Mutating a nanobody against an Acetobacteraceae monooxygenase

The target was a monooxygenase from Acetobacteraceae, possibly a single domain of it: MADGPVVIFVDFANHDFSAERTEALKPMAEEIGRAPGFLWKIWTEDRQAGRAGGVYLFSSRALAETYVEAHRLRLAKRGVHEMVAEYRSINATLSAINHAPVGQLPSGQ

The starting binder was this nanobody, numbered sequentially and not by an antibody scheme: QVQLVESGGGLVQPGRSLRLSCAASGYDIDLGTVAWYRQAPGKQRELVASINIFGKLDYADSVKGRFTISRDNGKNTVYLQMNSLKPEDTAVYYCNVEYSDYWGQGTQVTVSS

Backbone model:
């Protein structure tokens, strides 16, 4: 069964919002951009609640699940055990009206 | 401040082994792909081995089966175990975090009779 594009919402505890931490994460951001199925990510923060995460677009749910589980394990090794991950399908018709960048799919579409 | 410091180089005879270390400070070594490169005199720098953020390993064909890269997050250090060394392995070895300007200053490996 073929999977369509999926949006992921990821959220986890984070207490370092320094510029130094952002610089340290740039190589990871480049590496994430090469993950199978990755299309884009908005990196998100909530400094008052001590949360970080992202909104991602992946080309399929199966590829998104593989990615999320690898990162859940990595975060657990760093002591972050409460990573929230939610998956949503896209209403492409409505999203296109608002010019959402959900039409940039892999060339095999 | 990010610093990568290579150590473990030296002069050894062919067939012997060395272990190189790349110790990081100011950077958690598992936040990016860490790679060993080498550059011999008069040659372009070439990738030797890498370990990505998920633990996937990659090796140049010329070192497969002889070299092993590993990462110790507790010591914030990446290693290159170099076995069955050949004169062709003579070079300055550098560690790097891919997609960054973080480079060590290099450690010399010389394999000679």
């Amino acid at each position: 069964m073929a999977d369509g594009p999926v949006v992921i919402f990821v959220d986890f505890a984070n207490h370092d919002f320094s510029a130094e931490r952002t610089e340290a994460l740039k190589p990871m951001a480049e590496e994430i951009g090469r993950a199978p199925g990755f299309l884009w990510k908005i990196w998100t923060e909530d400094r008052q609640a001590g949360r970080a995460g992202g909104v991602y677009l992946f080309s399929s749910r199966a590829l998104a699940e593989t990615y999320v589980e690898a990162h859940r394990l990595r975060l657990a090794k760093r002591g972050v055990h409460e990573m929230v991950a939610e998956y949503r399908s896209i209403n492409a018709t409505l999203s296109a009206i608002n010019h959402a960048p959900v039409g940039q799919l892999p060339s095999g579409q | 401040q990010v610093q990568l410091v290579e150590s473990g180089g030296g002069l050894v005879q062919p067939g012997r082994s060395l272990r190189l270390s790349c110790a990081a400070s100011g950077y958690d070594i598992d936040l990016g792909t860490v790679a060993w490169y080498r550059q011999a005199p008069g040659k372009q720098r070439e990738l030797v081995a890498s370990i990505n953020i998920f633990g996937k390993l990659d090796y140049a064909d010329s070192v497969k089966g002889r070299f092993t890269i590993s990462r110790d997050n507790g010591k914030n250090t990446v290693y290159l175990q170099m076995n069955s060394l050949k004169p062709e392995d003579t070079a300055v070895y550098y560690c790097n975090v891919e997609y960054s300007d973080y480079w060590g200053q290099g450690t010399q490996v010389t394999v000679s009779s």

None of these binders was made or assayed; all structures and outcomes are predictions.

Trial 1 made Tyr27→Arg and Asp30→Leu in CDR1, the binder's first recognition loop. Computed binding went down. Neither the starting design nor the variant could be placed reliably on the target, so there were no contacts to explain the drop. The starting design remained the incumbent, the best design so far and the base for the next mutations.

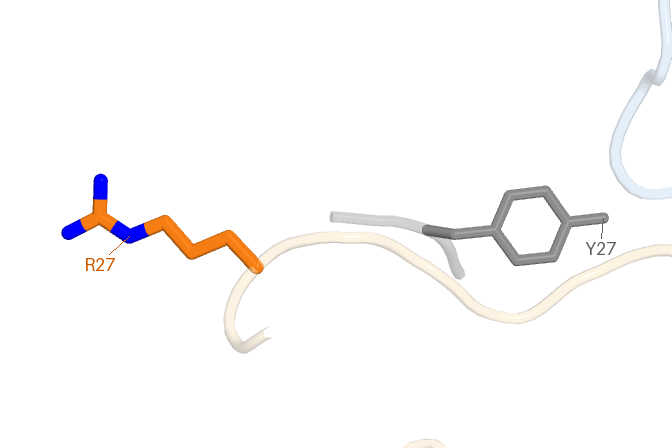
Binder Tyr27→Arg, with the old binder laid onto the new pose and no target residue near enough to draw; close-ups show old side chains in gray, new ones in orange and target residues in blue. Dashes in these pictures mark polar contacts in a single prediction; the description keeps to bonds found in a majority of the models.

Trial 2 combined Val34→Pro in CDR1 with Glu98→Pro in CDR3. The variant was inferior by the score and was dropped. It too lacked a dependable binding position. Proline restricts the backbone and removes a hydrogen-bond donor, so the mutations may have disturbed the nanobody's own shape.

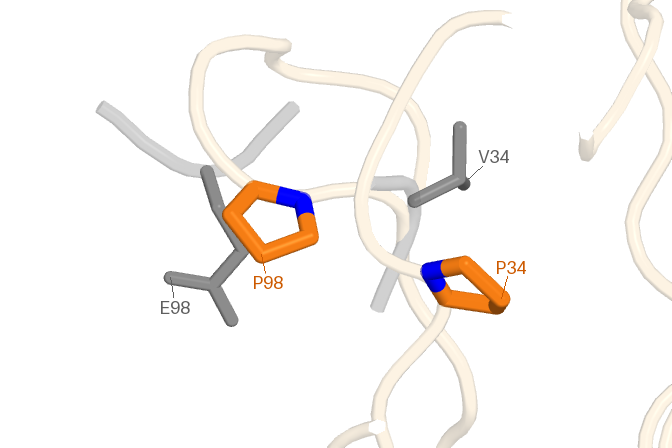
Binder Val34→Pro and Glu98→Pro, with no target residue near enough to draw.

Trial 3 made Phe54→Trp and Gly55→Asp in CDR2. By the model, this design was more likely to bind, and it became the incumbent. A well-defined complex appeared, with binder Trp54 resting against the target's helical Tyr67 and Ala70, and binder Asp55 forming a salt bridge with target Lys77. Tryptophan offers a broader ring system than phenylalanine, while aspartate supplies a negative charge that glycine lacks. Either could have helped to anchor the loop, and the trial did not separate them.

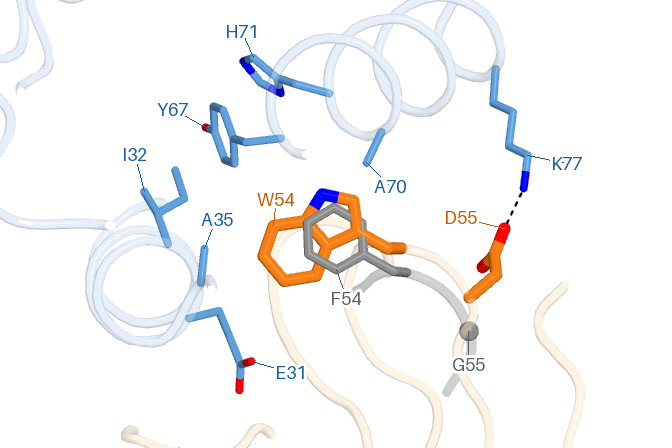
Binder Phe54→Trp and Gly55→Asp, with target residues including Tyr67, Ala70 and Lys77.

Trial 4 paired Glu98→Asn with Tyr99→Arg in CDR3. Computed binding went up, and both mutations were carried forward. Binder Glu98 had only grazed target Pro27 and Glu31, whereas Asn98 lay against Pro27 and hydrogen-bonded to target Glu30. Removing a negative charge near two glutamates plausibly helped. Binder Tyr99 had leaned on target Glu30, Glu31 and Arg34, with a hydrogen bond to the last; Arg99 kept only the packing against Arg34, bringing two positive charges together.

Contacts also shifted elsewhere. The backbone of binder Ile53 gained a hydrogen bond to target Arg74, and the binder's framework Arg71 came near target Arg78. Binder Asp28 lost its salt bridge to Arg78, binder Asp30 its packing there, and binder Val97 its contact with target Pro27. No single contact clearly explained the gain.

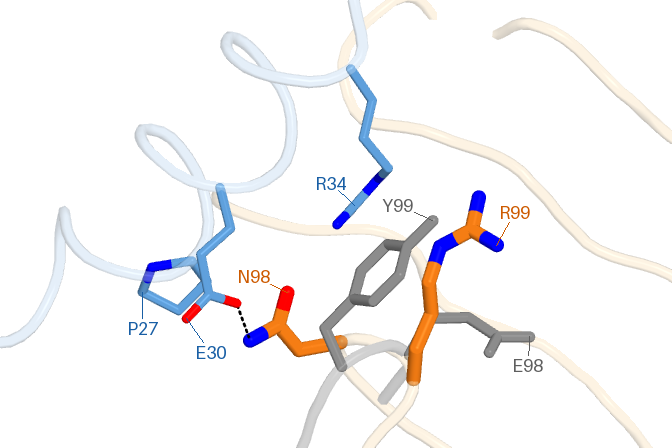
Binder Glu98→Asn and Tyr99→Arg beside target Pro27, Glu30 and Arg34, with the old binder laid onto the new pose.

Trial 5 tested Trp54→Asp in CDR2. The result was far inferior by the score, and the incumbent stayed. Binder Trp54 had been nestled among target Ile32, Tyr67, Ala70, His71 and Arg74; with aspartate, the binder had no reliable placement. A short, charged side chain probably could not replace a large ring against this largely nonpolar patch, even with an arginine nearby.

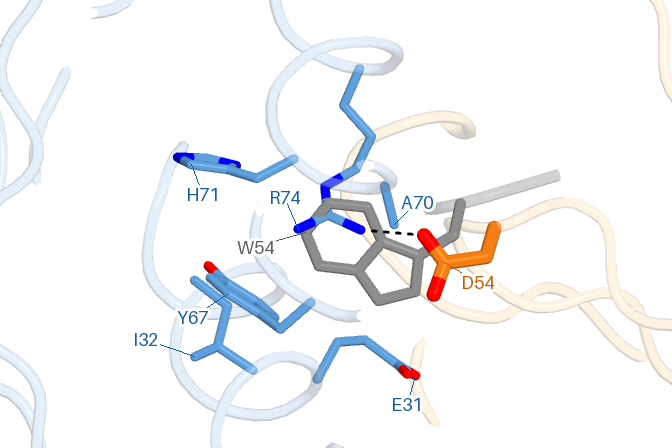
Binder Trp54→Asp, with target Glu31, Ile32, Tyr67, Ala70, His71 and Arg74.

Trial 6 made Gly32→Asp in CDR1 and Asp55→Asn in CDR2. Computed binding went down sharply, and neither was kept. Binder Gly32 had brushed target Pro27, and binder Asp55 had paired with target Lys77, but the variant's position was uncertain. Asparagine cannot form that salt bridge, and the new aspartate added bulk and negative charge near target Glu31. Either change might have been responsible.

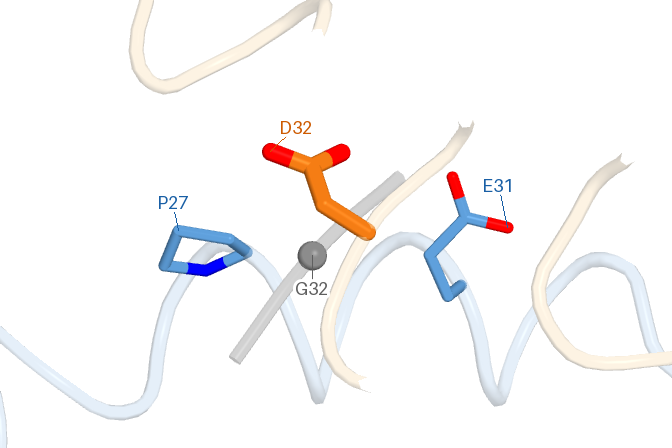
Binder Gly32→Asp, with target Pro27 and Glu31.

Trial 7 introduced Thr33→His in CDR1. The model rated this design far more likely to bind, making it the new incumbent. Binder Thr33 had hydrogen-bonded to target Glu31, while His33 lay against that residue instead. Binder Trp54 also gained contact with Glu31 and a hydrogen bond to target His71, although binder Arg71 now sat near the like-charged target Arg74. The larger histidine may have seated CDR2 better. Giving up a hydrogen bond can evidently be worthwhile when the surrounding fit improves.

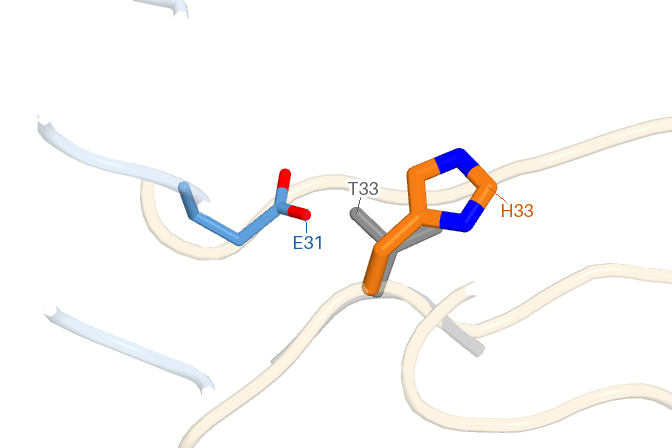
Binder Thr33→His, with target Glu31.

Trial 8 combined Tyr27→Phe in CDR1 with Arg99→Asn in CDR3. By the score, the variant was far inferior, and it was discarded. Binder position 27 made no consistent contact with either ring. In the incumbent, binder Arg99 formed a salt bridge with target Glu31 and lay along target Arg34; the shorter, neutral Asn99 held on to neither. The hydrogen bond from binder Trp54 to target His71 also disappeared, as did the close approach of binder Arg71 to target Arg74. Losing Arg99 seemed the likelier cause, though it was not tested alone.

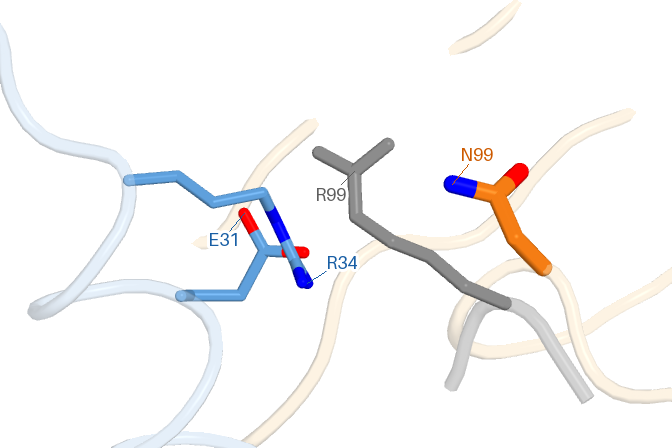
Binder Arg99→Asn, with target Glu31 and Arg34.

Trial 9 made Leu31→Phe in CDR1 and Asn52→Ile in CDR2. Computed binding fell steeply, leaving the incumbent in place. Binder Leu31 had rested on target Ala24 and Leu25 and shared a backbone-to-backbone hydrogen bond with target Met28, while binder Asn52 scarcely reached target Glu31. The variant gave no trustworthy complex. A rigid ring may have fitted the leucine's site poorly, or isoleucine may have been unsuitable beside a charged residue.

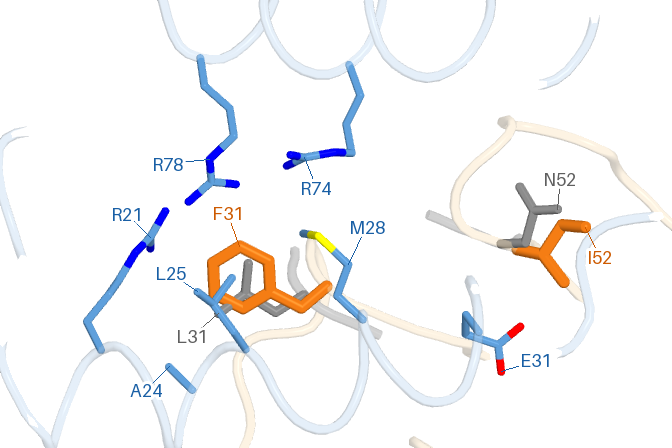
Binder Leu31→Phe and Asn52→Ile, with target residues including Ala24, Leu25, Met28 and Glu31.

Trial 10 paired Asp30→Gln in CDR1 with Ile53→Ser in CDR2. The design was much less likely to bind, by the model, and was set aside. Binder Asp30 had formed salt bridges with target Arg74 and Arg78. Binder Ile53 had pressed against target Met28 and Glu31, and both binder residues had made backbone hydrogen bonds to Arg74. The variant could not be positioned with confidence, plausibly because it gave up a complementary charge and nonpolar bulk at once.

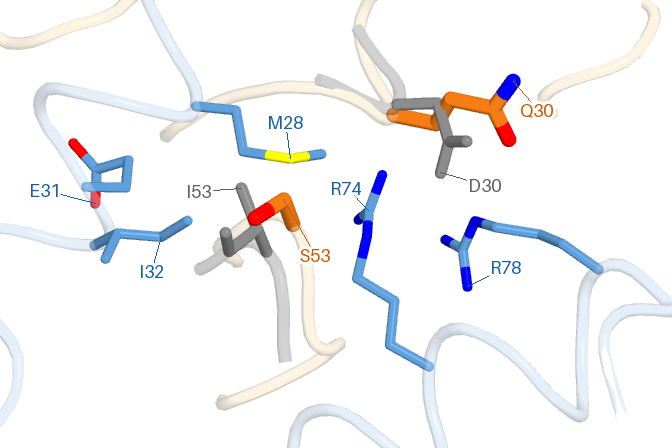
Binder Asp30→Gln and Ile53→Ser laid onto the earlier design's pose, with target residues including Met28, Glu31, Arg74 and Arg78.

Trial 11 made Ile53→Leu and Asp55→Tyr in CDR2. Computed binding went far down, so the incumbent stood. Binder Leu53 still touched target Met28 and Glu31, but met target Arg74 without the backbone hydrogen bond. Binder Tyr55 lay against target Arg74 and Lys77 with no salt bridge. Binder Trp54 lost its hydrogen bond to target His71, while binder Arg71 was no longer close to target Arg74 and Arg78. Added packing and less like-charge crowding apparently did not repay the lost polar interactions.

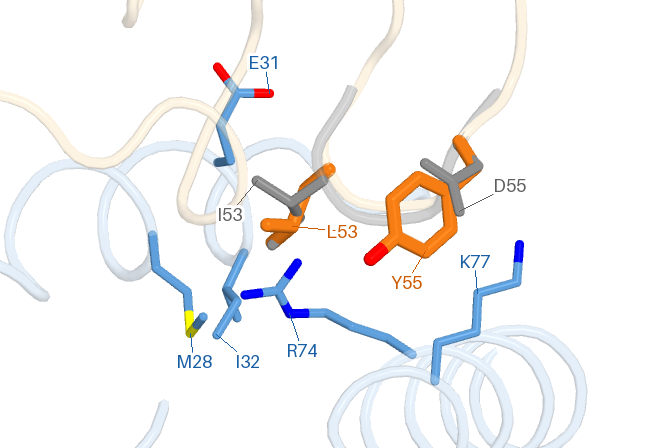
Binder Ile53→Leu and Asp55→Tyr, with target Met28, Glu31, Ile32, Arg74 and Lys77.

Trial 12 tested Trp54→Tyr with Asp55→Arg in CDR2. The pair proved far inferior by the score and was not retained. No dependable arrangement replaced the broad packing of binder Trp54 and the salt bridge of binder Asp55. Tyrosine is aromatic but covers less surface, and arginine would put a positive charge near target Lys77. The charge reversal might have sufficed, so tyrosine's own effect remained unknown.

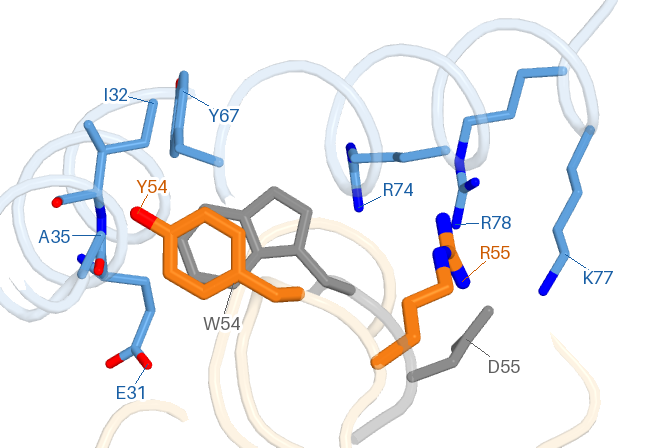
Binder Trp54→Tyr and Asp55→Arg laid onto the earlier design's pose, with target residues including Ile32, Tyr67, Arg74 and Lys77.

Trial 13 introduced Val34→Thr in CDR1. Computed binding was about the same, and the incumbent kept its valine. Neither side chain engaged the target consistently. Threonine has nearly the shape of valine, which probably made the exchange easy to accommodate.

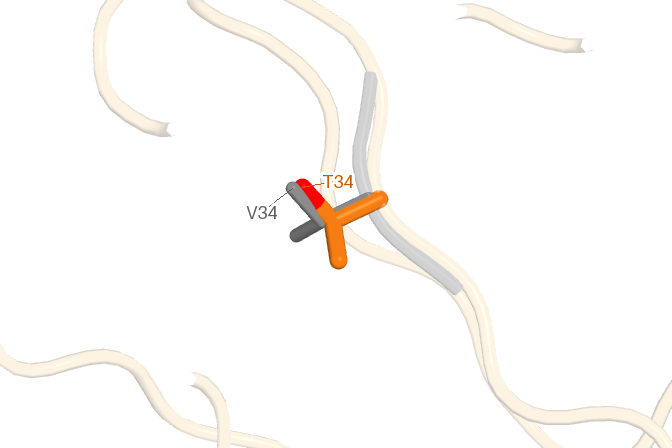
Binder Val34→Thr, with no target residue near enough to draw.

Trial 14 made Ile53→Thr and Asp55→Gln in CDR2. By the model, binding became far less likely, and both were dropped. The variant had no settled position on the target. Threonine branches like isoleucine but offers less nonpolar surface to target Met28, and glutamine has no charge to pair with target Lys77. Either loss could have mattered.

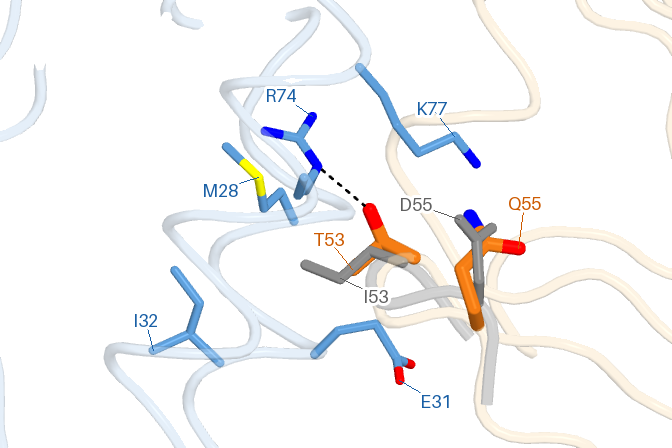
Binder Ile53→Thr and Asp55→Gln, with target Met28, Glu31, Ile32, Arg74 and Lys77.

Trial 15 tested Ser100→Thr in CDR3. The variant was roughly level with the incumbent by the score and did not replace it. Binder position 100 had no lasting contact with the target before or after, so the added methyl group presumably had little to act on.

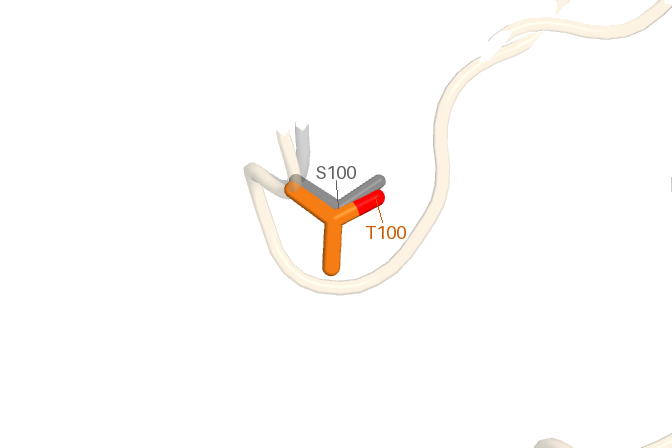
Binder Ser100→Thr, with no target residue near enough to draw.

Trial 16 introduced Leu31→Arg in CDR1. Computed binding went down, and leucine stayed. Binder Arg31 preserved the packing against target Ala24 and Leu25 and the backbone hydrogen bond with target Met28, but brought its charge close to target Arg21. Elsewhere, binder Trp54 gained contact with target Ala35, and binder Arg71 drew away from target Arg74. Arginine's hydrocarbon stem seemed able to stand in for leucine, with repulsion at its tip the likely cost.

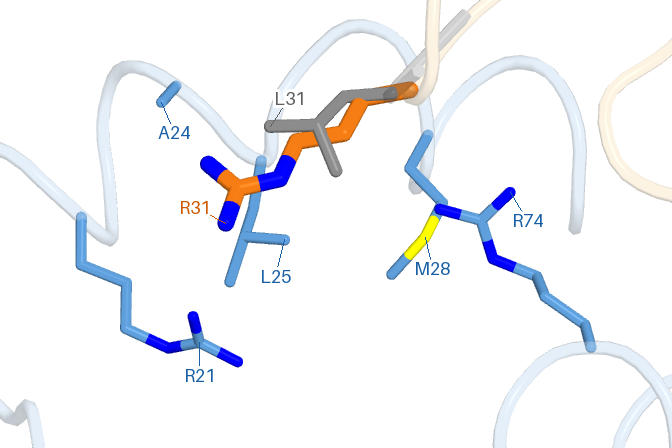
Binder Leu31→Arg, with target Arg21, Ala24, Leu25, Met28 and Arg74.

Trial 17 combined Leu31→Ile in CDR1 with Asn52→Arg in CDR2. The design was far inferior by the score and was not kept. Binder Leu31 had fitted against target Ala24 and Leu25, and binder Asn52 had only skimmed target Glu31, but the variant could not be placed reliably. Isoleucine branches closer to the backbone and may have spoiled that fit, or the long arginine may have crowded the interface. The contacts could not distinguish these possibilities.

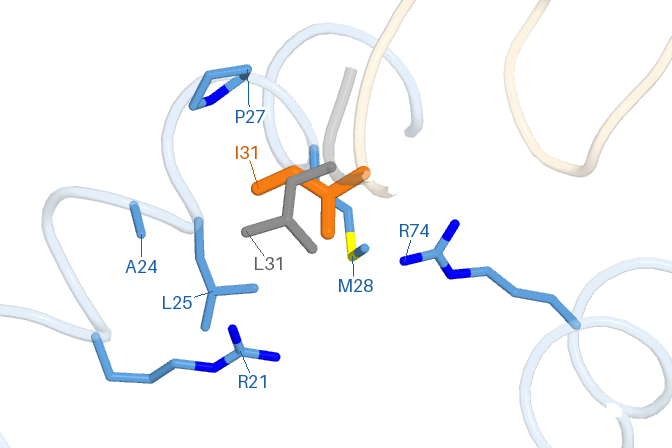
Binder Leu31→Ile laid onto the earlier design's pose, with target residues including Ala24, Leu25 and Met28.

The best design overall was the incumbent from trial 7, carrying Thr33→His, Phe54→Trp, Gly55→Asp, Glu98→Asn and Tyr99→Arg. Its computed binding was far above that of the start, and its interface was predicted with confidence.

Its sequence was: QVQLVESGGGLVQPGRSLRLSCAASGYDIDLGHVAWYRQAPGKQRELVASINIWDKLDYADSVKGRFTISRDNGKNTVYLQMNSLKPEDTAVYYCNVNRSDYWGQGTQVTVSS

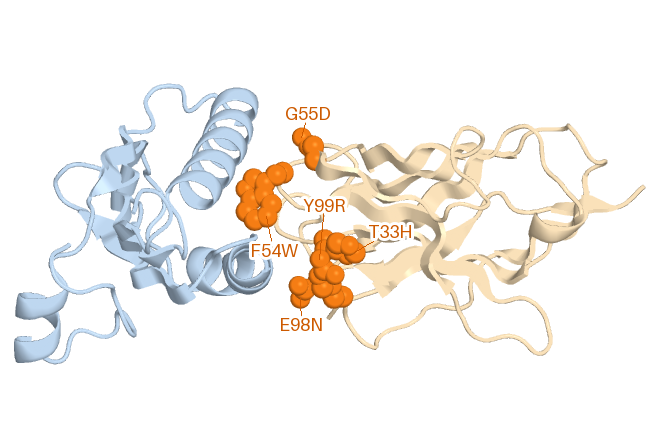
The whole final complex, with the target in pale blue, the binder in pale orange and side chains that differ from the start as orange spheres.

Against this mostly helical site, the predictions favored nonpolar packing flanked by complementary charges. Binder position 54 did best with tryptophan, whose large ring met target Glu31, Ile32, Tyr67, Ala70 and Arg74 and hydrogen-bonded to target His71. Histidine at binder position 33, against target Glu31, gave the one gain traceable to a single mutation. Aliphatic side chains added further packing, with binder Leu31 on target Ala24 and Leu25 and binder Ile53 on target Met28, and both contributed backbone hydrogen bonds.

Around this core, the predictions favored acids facing the target's basic patch: binder Asp30 toward Arg74 and Arg78, and binder Asp55 toward Lys77. In CDR3, the preferred design set a neutral Asn98 against target Pro27 and a long, positive Arg99 beside target Glu31. Binder positions 30, 53, 55, 98 and 99 were only ever changed alongside another mutation, so their individual preferences remain inferences.

The predictions argued against a small acid at binder position 54 and against arginine at position 31, near target Arg21. They also disfavored every pair of mutations that removed one of those salt bridges, replaced binder Ile53, or altered binder Leu31 and Asn52 together. Some like-charge proximity was tolerated, at binder Arg71 and Arg99, while conservative changes at binder positions 34 and 100, which lacked steady contact with the target, brought no predicted benefit.